Interviewer: The target is a bacterial microcompartment domain-containing protein from Fusobacterium.

Target sequence: MKTIGIAEFNNIPEGLKNLDIVLKKADVVVYKAGVTCPGKYYFIIYGDNEDVKSAFQEVTGEAKFEIISGVSNKVIEILEKRNKKELGSSIGIIEFFTISESVKALDMILKGNTVETLKLILGSGIAGKSYFVITGDTSSVTEAVNSIDKKIRYREKSLINNPDKNIIKFI

Starting minibinder: QSDEERDRRFAKRFIRRLARRAAAQGLVAVVAIERTPDRKGGAYYVYRVDIKRVRRRRRRRRR

Predicted complex (target, then binder):
């Protein structure tokens, strides 16, 4: 089981200082880091639960962060872009308000349904817009997309049956 | 199960240490924990942490 941490800082110098602290403290991997609007700094890291939490204990100054525990290695592999992609009979697209909602939803879907992930995009910062695209046979994708309705809030979702094969170029 | 108990104990220590480090800097750590049950058993935990300055002045009543 893996843990994902997202941190935001009020300015770029404090953000970079804290990224250095975090990387020196524990064996974690940086998925993404940079400037976010309005001029804050953020980073997204992952690793074992103890490593991520140990790193975040060392953060100095004002900060906001979220730590998501209970994430399967399957989601981490998707962040590392180790999946081969092939369109199935249908695709599902779900957009979320936060990174944590997107990660929980994708992990829940993959544990409960026979679908593959074409794309997972995590937004810039805690409230960064995030989305994923899943694929598989029509019944499996339909069940997957519906499975989160009562459990995890989302911004919007779509189901596309028999998608045009060229859509894969733009996923 | 045993792994969930260990994670809870580790989380309590983690929160305590965050609070102590924040206080040493004249800050406060506000922590919220959200639990989402997993379909296959277990749960997801999201720890939301805001390390911020304490507002020390109270607005005085005016007549």
């Amino acid at each position: 089981m893996k843990t994902i941490g997202i941190a935001e800082f009020n300015n770029i110098p404090e953000g970079l200082k804290n990224l250095d602290i975090v990387l020196k403290k524990a064996d974690v991997v940086v998925y993404k880091a940079g400037v976010t609007c309005p001029g804050k700094y953020y980073f997204i890291i992952y690793g074992d639960n103890e490593d991520v939490k140990s790193a975040f204990q060392e953060v100095t100054g004002e900060a906001k962060f979220e730590i998501i525990s209970g994430v399967s290695n399957k989601v981490i592999e998707i962040l590392e872009k180790r999946n081969k992609k092939e369109l199935g009979s249908s695709i599902g697209i779900i957009e979320f308000f936060t990174i944590s909602e997107s990660v929980k939803a994708l992990d829940m879907i993959l544990k409960g349904n026979t679908v593959e992930t074409l794309k997972l995009i995590l937004g810039s910062g805690i409230a960064g817009k995030s989305y994923f695209v899943i694929t598989g046979d029509t019944s499996s994708v339909t069940e997957a997309v519906n499975s989160i309705d009562k459990k995890i809030r989302y911004r919007e979702k779509s189901l596309i049956n028999n998608p045009d094969k060229n859509i894969i170029k733009f996923i | 199960q045993s792994d969930e108990e260990r994670d809870r104990r580790f989380a309590k220590r983690f929160i305590r240490r965050l609070a102590r480090r924040a206080a040493a800097q004249g800050l406060v750590a506000v922590v919220a924990i959200e639990r989402t049950p997993d379909r296959k058993g277990g749960a997801y935990y999201v720890y939301r942490v805001d390390i911020k300055r304490v507002r020390r002045r109270r607005r005085r009543r005016r007549r």

Designer: The structures and binding effects here are all model predictions, so experiments might show something different.

Interviewer: Take Phe14→Met/Leu27→Asp/Glu34→Arg in the binder. What do the original residues touch?

Designer: Phe14, in the binder's helix, rests on target Lys53, Gln57 and Ile67. Leu27, in a loop, meets target Gly61 and Glu62, and Glu34, in the first strand, forms a salt bridge with target Lys104. The design ranks far worse, with no reliable bound structure. Charge repulsion may contribute, with Asp27 near the target's Glu62 and Arg34 near its Lys104.

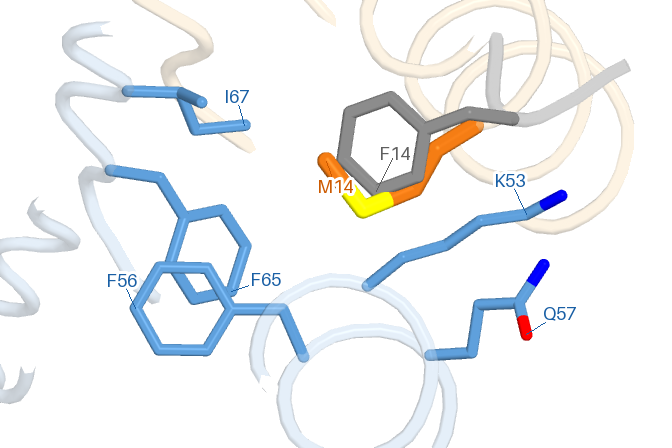
Phe14→Met near target Lys53, Gln57 and Ile67, with the old side chain gray, the new one orange and target residues blue. Each close-up shows one of several predicted models, with close polar atoms joined by dashes; only those that persist from model to model count as bonds in the text.

Interviewer: What about Arg21→Ala/Glu34→Trp/Lys40→Ile?

Designer: Helix residue Arg21 pairs with target Glu58 and hydrogen-bonds to the backbone there and at Gln57. Glu34 holds target Lys104, while Lys40, in a loop, only grazes target Lys111. The modelled interaction gets weaker. Ile40 finds target Met108, but Ala21 and Trp34 make no lasting contact, so lost charge pairing probably outweighs the new packing.

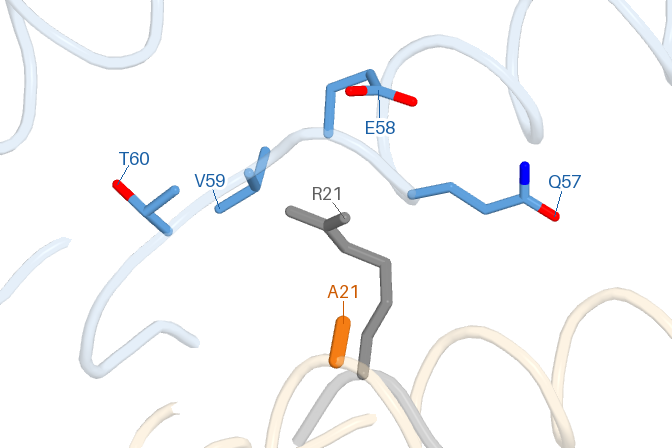
Arg21→Ala beside target Gln57, Glu58, Val59 and Thr60.

Interviewer: And Thr36→Arg/Tyr47→Leu/Ile51→His?

Designer: Thr36, in the first strand, hydrogen-bonds to target Lys104. In the second strand, Tyr47 lies against target Lys53 and Ile67, and Ile51 against target Phe65, and both pair with the target's backbone. This is strongly disfavored by the calculation. Backbone pairing survives and His51 still meets Phe65, but Leu47 loses the side-chain packing. Arg36 brings positive charge close to Lys104, a plausible culprit, though not an isolated one.

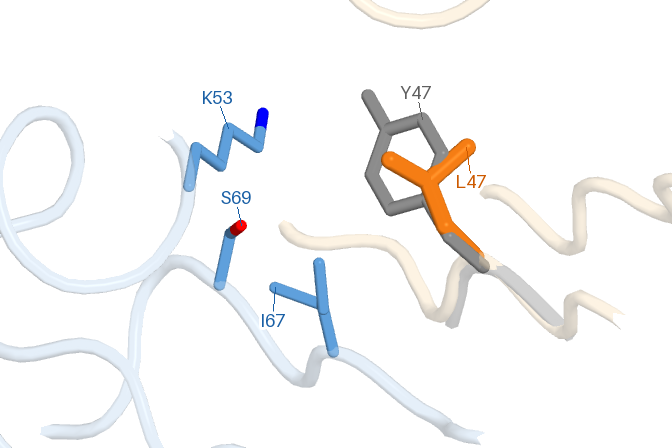
Tyr47→Leu with target Lys53, Ile67 and Ser69.

Interviewer: What does Val49→Asn do alone?

Designer: Val49, in the second strand, meets target Phe65 through both backbone hydrogen bonding and side-chain packing. The mutant is predicted to bind much more weakly. Asn49 keeps those contacts, although others fade, including binder Phe10 on target Lys53. A polar amide probably suits that aromatic neighbor poorly, and asparagine favors strands less than valine does.

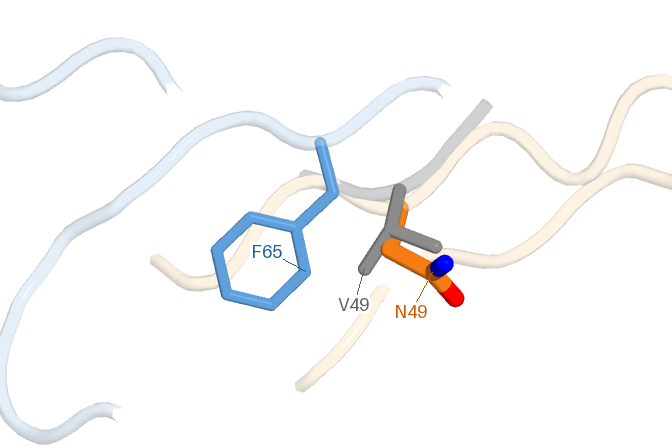
Val49→Asn against target Phe65.

Interviewer: How about Phe14→His/Arg39→Lys/Val49→Phe?

Designer: Phe14 covers target Lys53, Gln57 and Ile67, loop residue Arg39 sits near the like-charged target Lys151, and Val49 touches target Phe65. The design ranks worse. His14 gains a hydrogen bond to the Lys53 backbone but leaves Ile67, while the other replacements keep their partners. Phe49 may be too bulky, but the contacts give no clear explanation.

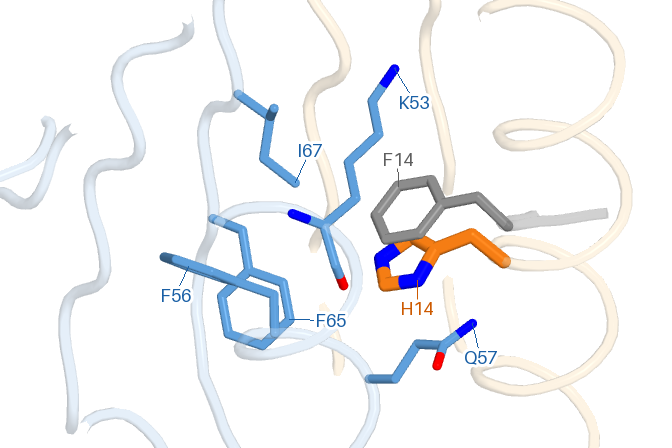
Phe14→His among target Lys53, Gln57 and Ile67.

Interviewer: What happens with Val46→Thr?

Designer: Val46, in the second strand, nestles against target Ile68, Ser100 and Lys104. The mutant is expected to be a stronger binder and becomes the working design. Thr46 hydrogen-bonds to Lys104. Threonine keeps valine's branched, strand-friendly shape and adds a hydroxyl, which likely suits this partly polar spot, even though binder Arg48 now lies near the same lysine.

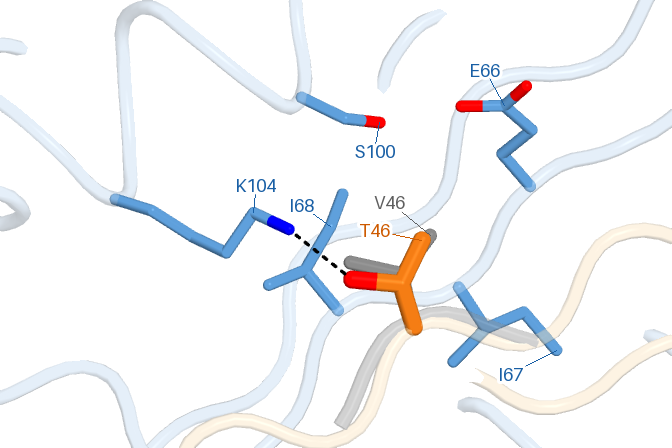
Val46→Thr with target Ile68, Ser100 and Lys104.

Interviewer: On that background, what about Leu27→Met/Glu34→Gln/Ala43→Arg?

Designer: Leu27 touches target Gly61, Glu34 pairs with target Lys104, and Ala43, in the second strand, just brushes target Ser69 and Gly70. The modelled interaction gets much weaker. Met27 touches Gly61 and Glu62, and Arg43 finds no steady partner. Gln34 offers Lys104 only a neutral hydrogen bond, and binder Thr36 loses its own. Weakening the hold on that lysine may be costly.

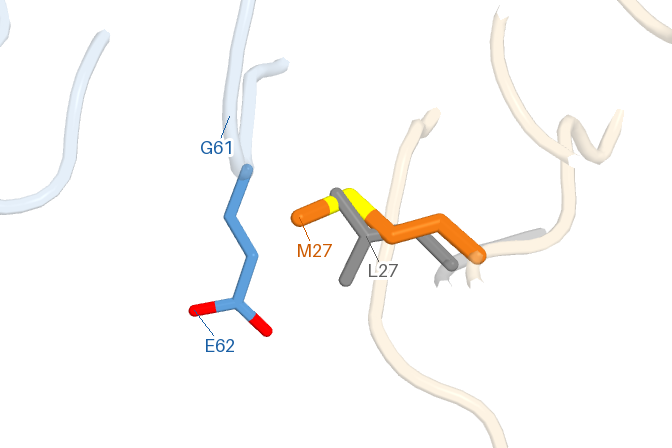
Leu27→Met beside target Gly61 and Glu62.

Interviewer: And Asp7→Glu/Phe14→Leu/Tyr47→Ile?

Designer: Asp7, in the helix, hardly reaches target Met1 and Asn49. Phe14 and Tyr47 both lie on target Lys53 and Ile67, with Phe14 also touching target Gln57 and Tyr47 hydrogen-bonding to Lys53. The calculation favors this design, so all three mutations join Thr46 in the working design.

Glu7 forms a salt bridge with Lys53 and a hydrogen bond to target Ser69. Leu14 keeps Gln57, which binder Phe10 now touches too, and Ile47 keeps the backbone pairing with Ile67. Glutamate's longer reach and isoleucine's preference for strands could both help, but neither is tested alone.

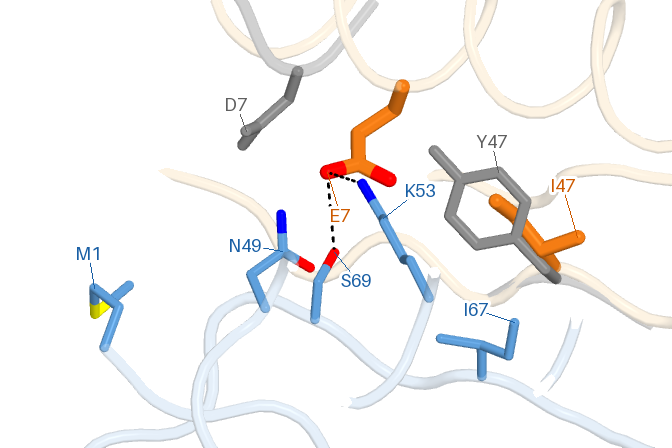
Tyr47→Ile and Asp7→Glu near target Lys53, Ile67 and Ser69.

Interviewer: What does Thr36→Ile change?

Designer: Thr36 leans on target Lys104 and hydrogen-bonds to it. The ranking is about the same, so threonine stays. Ile36 gives up the hydrogen bond but touches both Lys104 and target Ile152. The extra nonpolar contact may offset the loss.

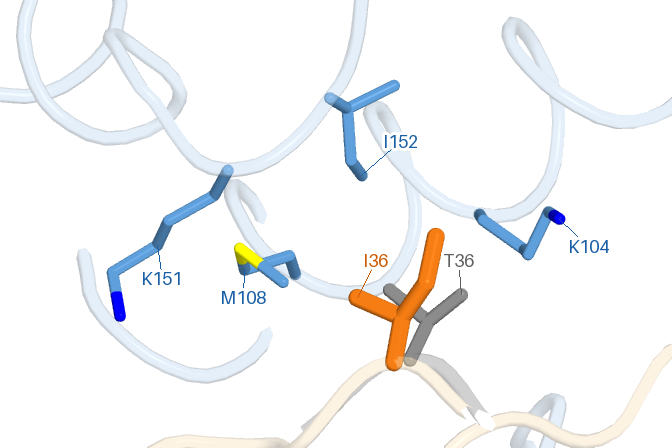
Thr36→Ile with target Lys104 and Ile152.

Interviewer: How does Ala32→Glu/Lys52→Arg/Arg57→Glu fare?

Designer: Ala32, in the first strand, and Arg57, in the tail, have no steady target contact. Lys52, in the second strand, only skims target Glu62. The design ranks far worse, and no dependable pose emerges. The original contacts don't explain this, though a large charged residue at position 32 might disturb the binder's own fold.

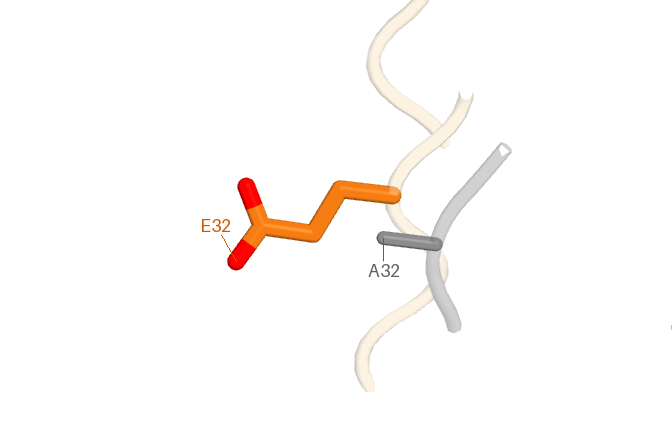
Ala32→Glu laid onto the working design's pose, with no target residue close enough to draw.

Interviewer: What about Asp50→Lys/Arg53→Pro/Arg58→Glu?

Designer: Asp50, in the second strand, lies against target Lys64. Arg53, in the following loop, touches target Glu62, and the tail's Arg58 has no regular partner. Predicted binding is much weaker, with no trustworthy placement on the target. Lys50 would put a positive charge beside Lys64, and proline could constrain the backbone just past the strand.

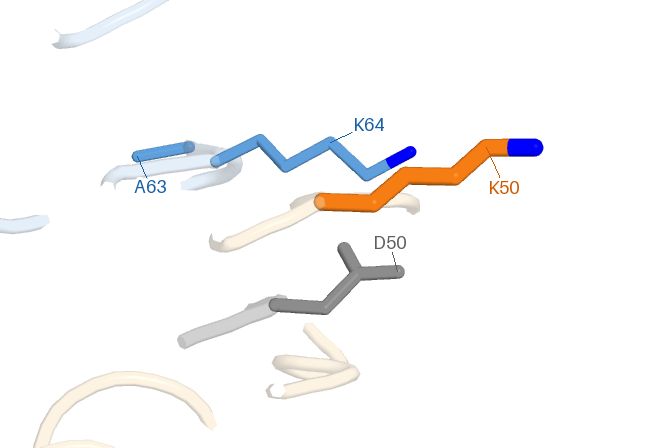
Asp50→Lys laid onto the working design's pose, near target Ala63 and Lys64.

Interviewer: And Leu27→His/Asp50→Lys/Arg53→Pro?

Designer: Leu27 rests on target Gly61 and Glu62, Asp50 on target Lys64, and Arg53 on Glu62. This is expected to be a weaker binder. Its pose shifts: His27 and Pro53 lose contact, Lys50 only grazes Glu62, and binder Leu18 leaves target Phe65. Repulsion between Lys50 and Lys64 could be displacing this end of the interface.

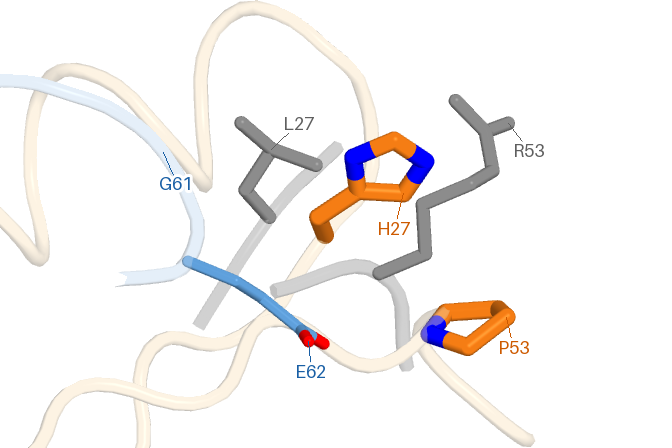
Leu27→His and Arg53→Pro with target Gly61 and Glu62.

Interviewer: What comes of Lys40→Asp/Asp50→Lys/Arg56→Pro?

Designer: Lys40 and the tail's Arg56 have no steady partners, while Asp50 touches target Lys64. The calculation strongly disfavors the design and cannot place it with confidence. Only position 50 has a direct contact to lose, which casts suspicion on Lys50, although the other mutations could act indirectly.

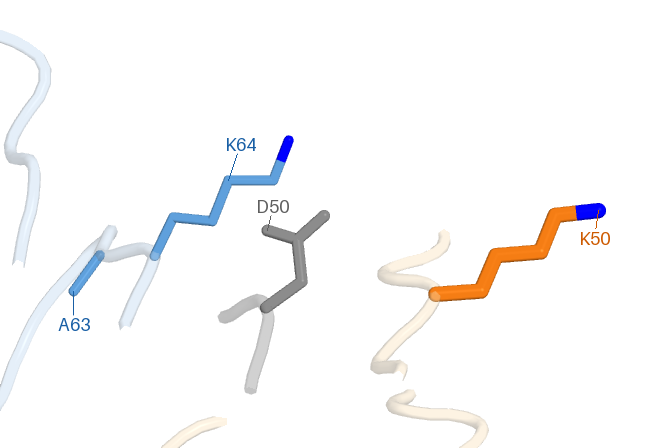
Asp50→Lys near target Ala63 and Lys64, overlaid on the working design's pose.

Interviewer: How about Glu4→Leu/Gln25→Glu/Asp50→Lys?

Designer: In the helix, Glu4 makes no lasting contact and Gln25 hydrogen-bonds to target Thr60. Asp50 sits on target Lys64. The design ranks worse. Neither Leu4 nor Glu25 engages the target, Lys50 again just brushes target Glu62, and the pose shifts much as before. Since Lys50 is the mutation both shifted designs share, it is the likeliest cause.

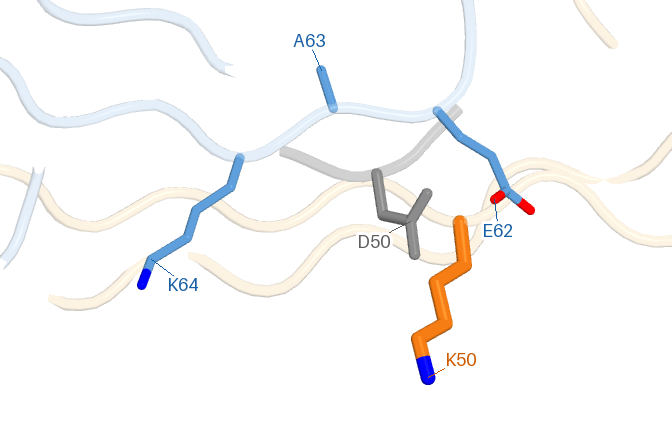
Asp50→Lys with target Glu62, Ala63 and Lys64.

Interviewer: And Lys40→Asp/Asp50→Lys/Lys52→Arg?

Designer: Lys40 has no steady contact, Asp50 meets target Lys64, and Lys52 is on the fringe of target Glu62. Predicted binding falls sharply, and the complex is again uncertain. Every design containing Lys50 ranks worse, consistent with an unwelcome charge reversal, though it never appears alone.

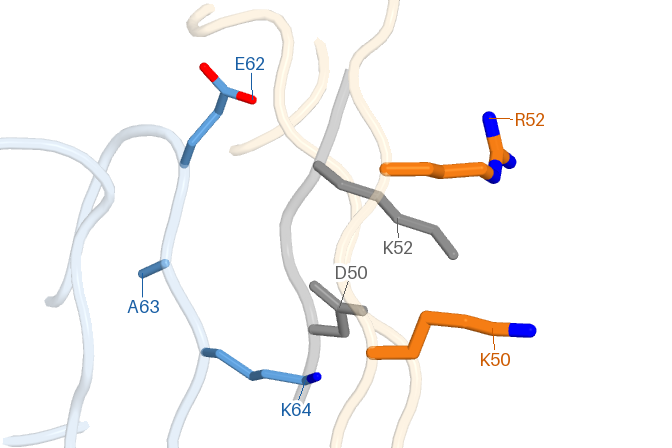
Asp50→Lys and Lys52→Arg laid onto the working design's pose, near target Glu62, Ala63 and Lys64.

Interviewer: What happens with Leu27→Lys/Tyr44→Phe/Thr46→Arg?

Designer: Leu27 touches target Gly61 and Glu62. Tyr44, in the second strand, lies across target Gly70, Lys104, Asp107 and Met108, hydrogen-bonding to Asp107, Lys111 and the Met108 backbone. Thr46 touches target Glu66 and bonds to Lys104. The modelled interaction weakens.

Lys27 keeps its neighbors, and Arg46 trades Lys104 for a salt bridge with Glu66 and a hydrogen bond to target Ser100. Phe44 settles against target Ile68, Val103 and Lys104. Without a hydroxyl it loses tyrosine's hydrogen bonds, which the new contacts probably fail to replace.

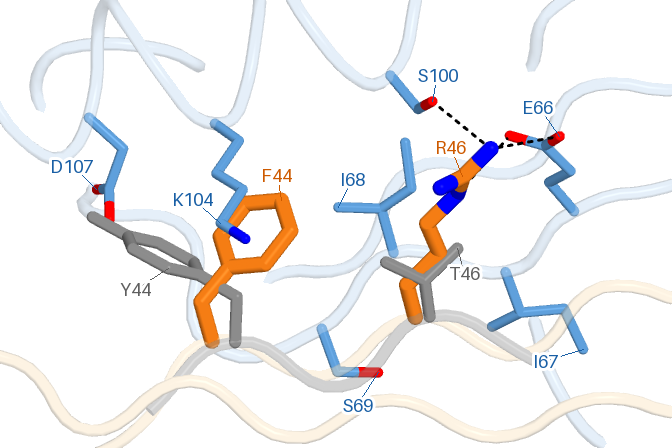
Tyr44→Phe and Thr46→Arg among target Glu66, Ile68, Ser100, Lys104 and Asp107.

Interviewer: What does Leu27→His do by itself?

Designer: Leu27 lies on target Gly61 and Glu62. Predicted binding is essentially unchanged, and leucine stays. His27 touches the same residues, so this spot seems to tolerate a more polar side chain. It also suggests that His27 alone doesn't explain the earlier shifted pose.

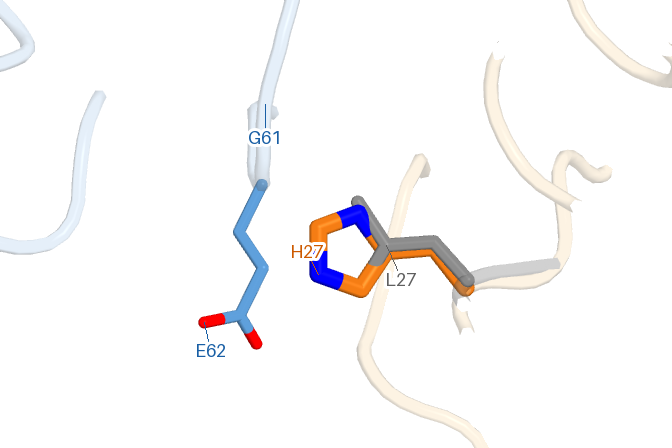
Leu27→His beside target Gly61 and Glu62.

Interviewer: And Asp38→Ala/Arg39→Gln/Ile47→Pro?

Designer: Asp38, in the first strand, forms a salt bridge with target Lys111. Arg39 touches target Gly112 near Lys151, and Ile47 pairs with the backbone of target Ile67. This is expected to be a much weaker binder. Ala38 loses the salt bridge and Gln39 moves against Lys111. Pro47 stays paired with Ile67 and leans on it, but proline has no backbone NH to donate and fits strands poorly. That and the lost charge pair are both plausible causes.

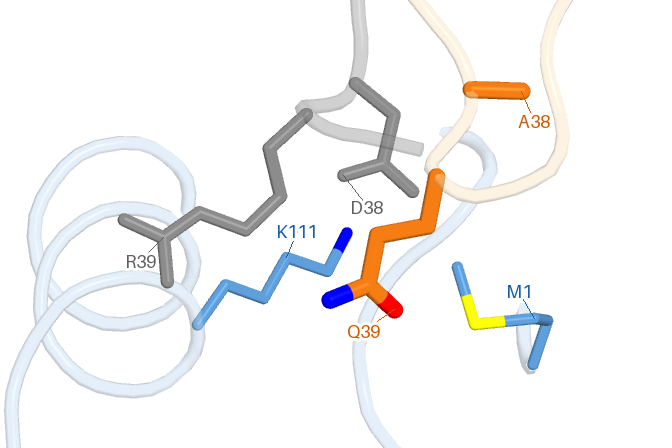
Arg39→Gln and Asp38→Ala with target Met1 and Lys111, the old binder laid onto the new pose.

Interviewer: What about Arg39→Pro?

Designer: Arg39 rests on target Gly112, with its charge near target Lys151. The design ranks about level, so the mutation isn't kept. Pro39 touches target Met108 and Lys151, while binder Lys40 takes over Gly112. The loop seems to accommodate proline, and removing the like charge brings no clear gain.

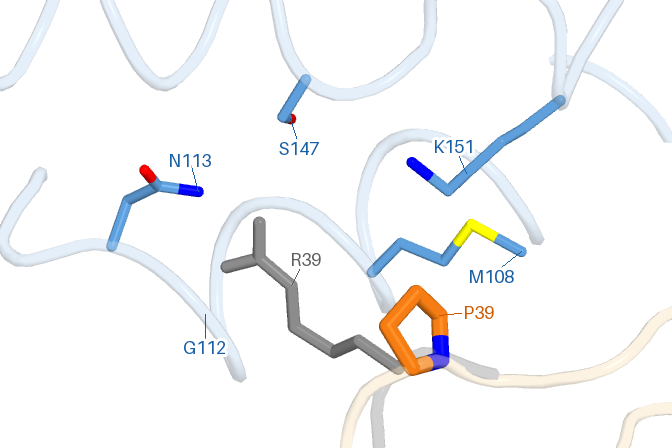
Arg39→Pro near target Met108, Gly112 and Lys151.

Interviewer: Which design ranks best overall?

Designer: The one carrying Asp7→Glu/Phe14→Leu/Val46→Thr/Tyr47→Ile. It is predicted to bind more tightly than the starting design, with a confidently modelled interface.

Final sequence: QSDEERERRFAKRLIRRLARRAAAQGLVAVVAIERTPDRKGGAYYTIRVDIKRVRRRRRRRRR

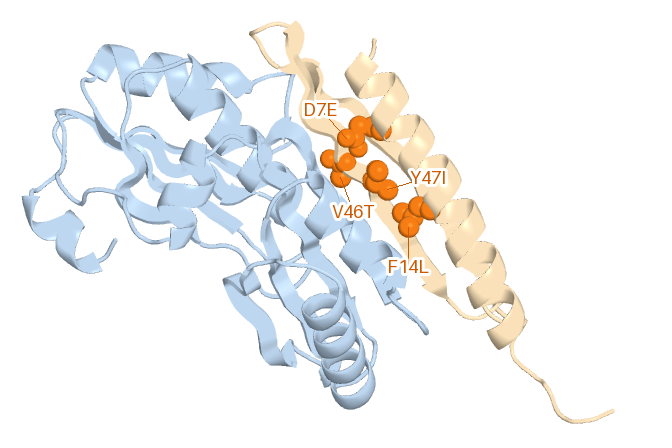
The final complex, with the target pale blue, the binder pale orange and side chains that differ from the start as orange spheres.

Interviewer: What does this target want from a binder?

Designer: The predictions favor a strand that pairs with the target's backbone at Ala63, Phe65, Ile67 and Ser69, through binder positions 51, 49, 47 and 45. Branched nonpolar residues suit 47 and 49. Alongside it, the binder's helix lays Phe10, Leu14 and Leu18 over target Gln57, Ile67 and Phe65, while Arg17 and Arg21 bond to the backbone around Gln57.

The favored designs also give the target's lysines acidic or hydroxyl partners: Glu7 for Lys53, Asp50 beside Lys64, Glu34 and Thr46 for Lys104, and Asp38 and Tyr44 for Lys111. Tyr44's hydroxyl also reaches target Asp107. Binder positions 27, 36 and 39 have some latitude, accepting histidine, isoleucine and proline respectively.

The clearest thing to avoid is asparagine at binder position 49. On evidence from combined mutations, the predictions also disfavor positive charge at 34, 36 or 50, proline at 47, and removing Glu34's charge or Tyr44's hydroxyl.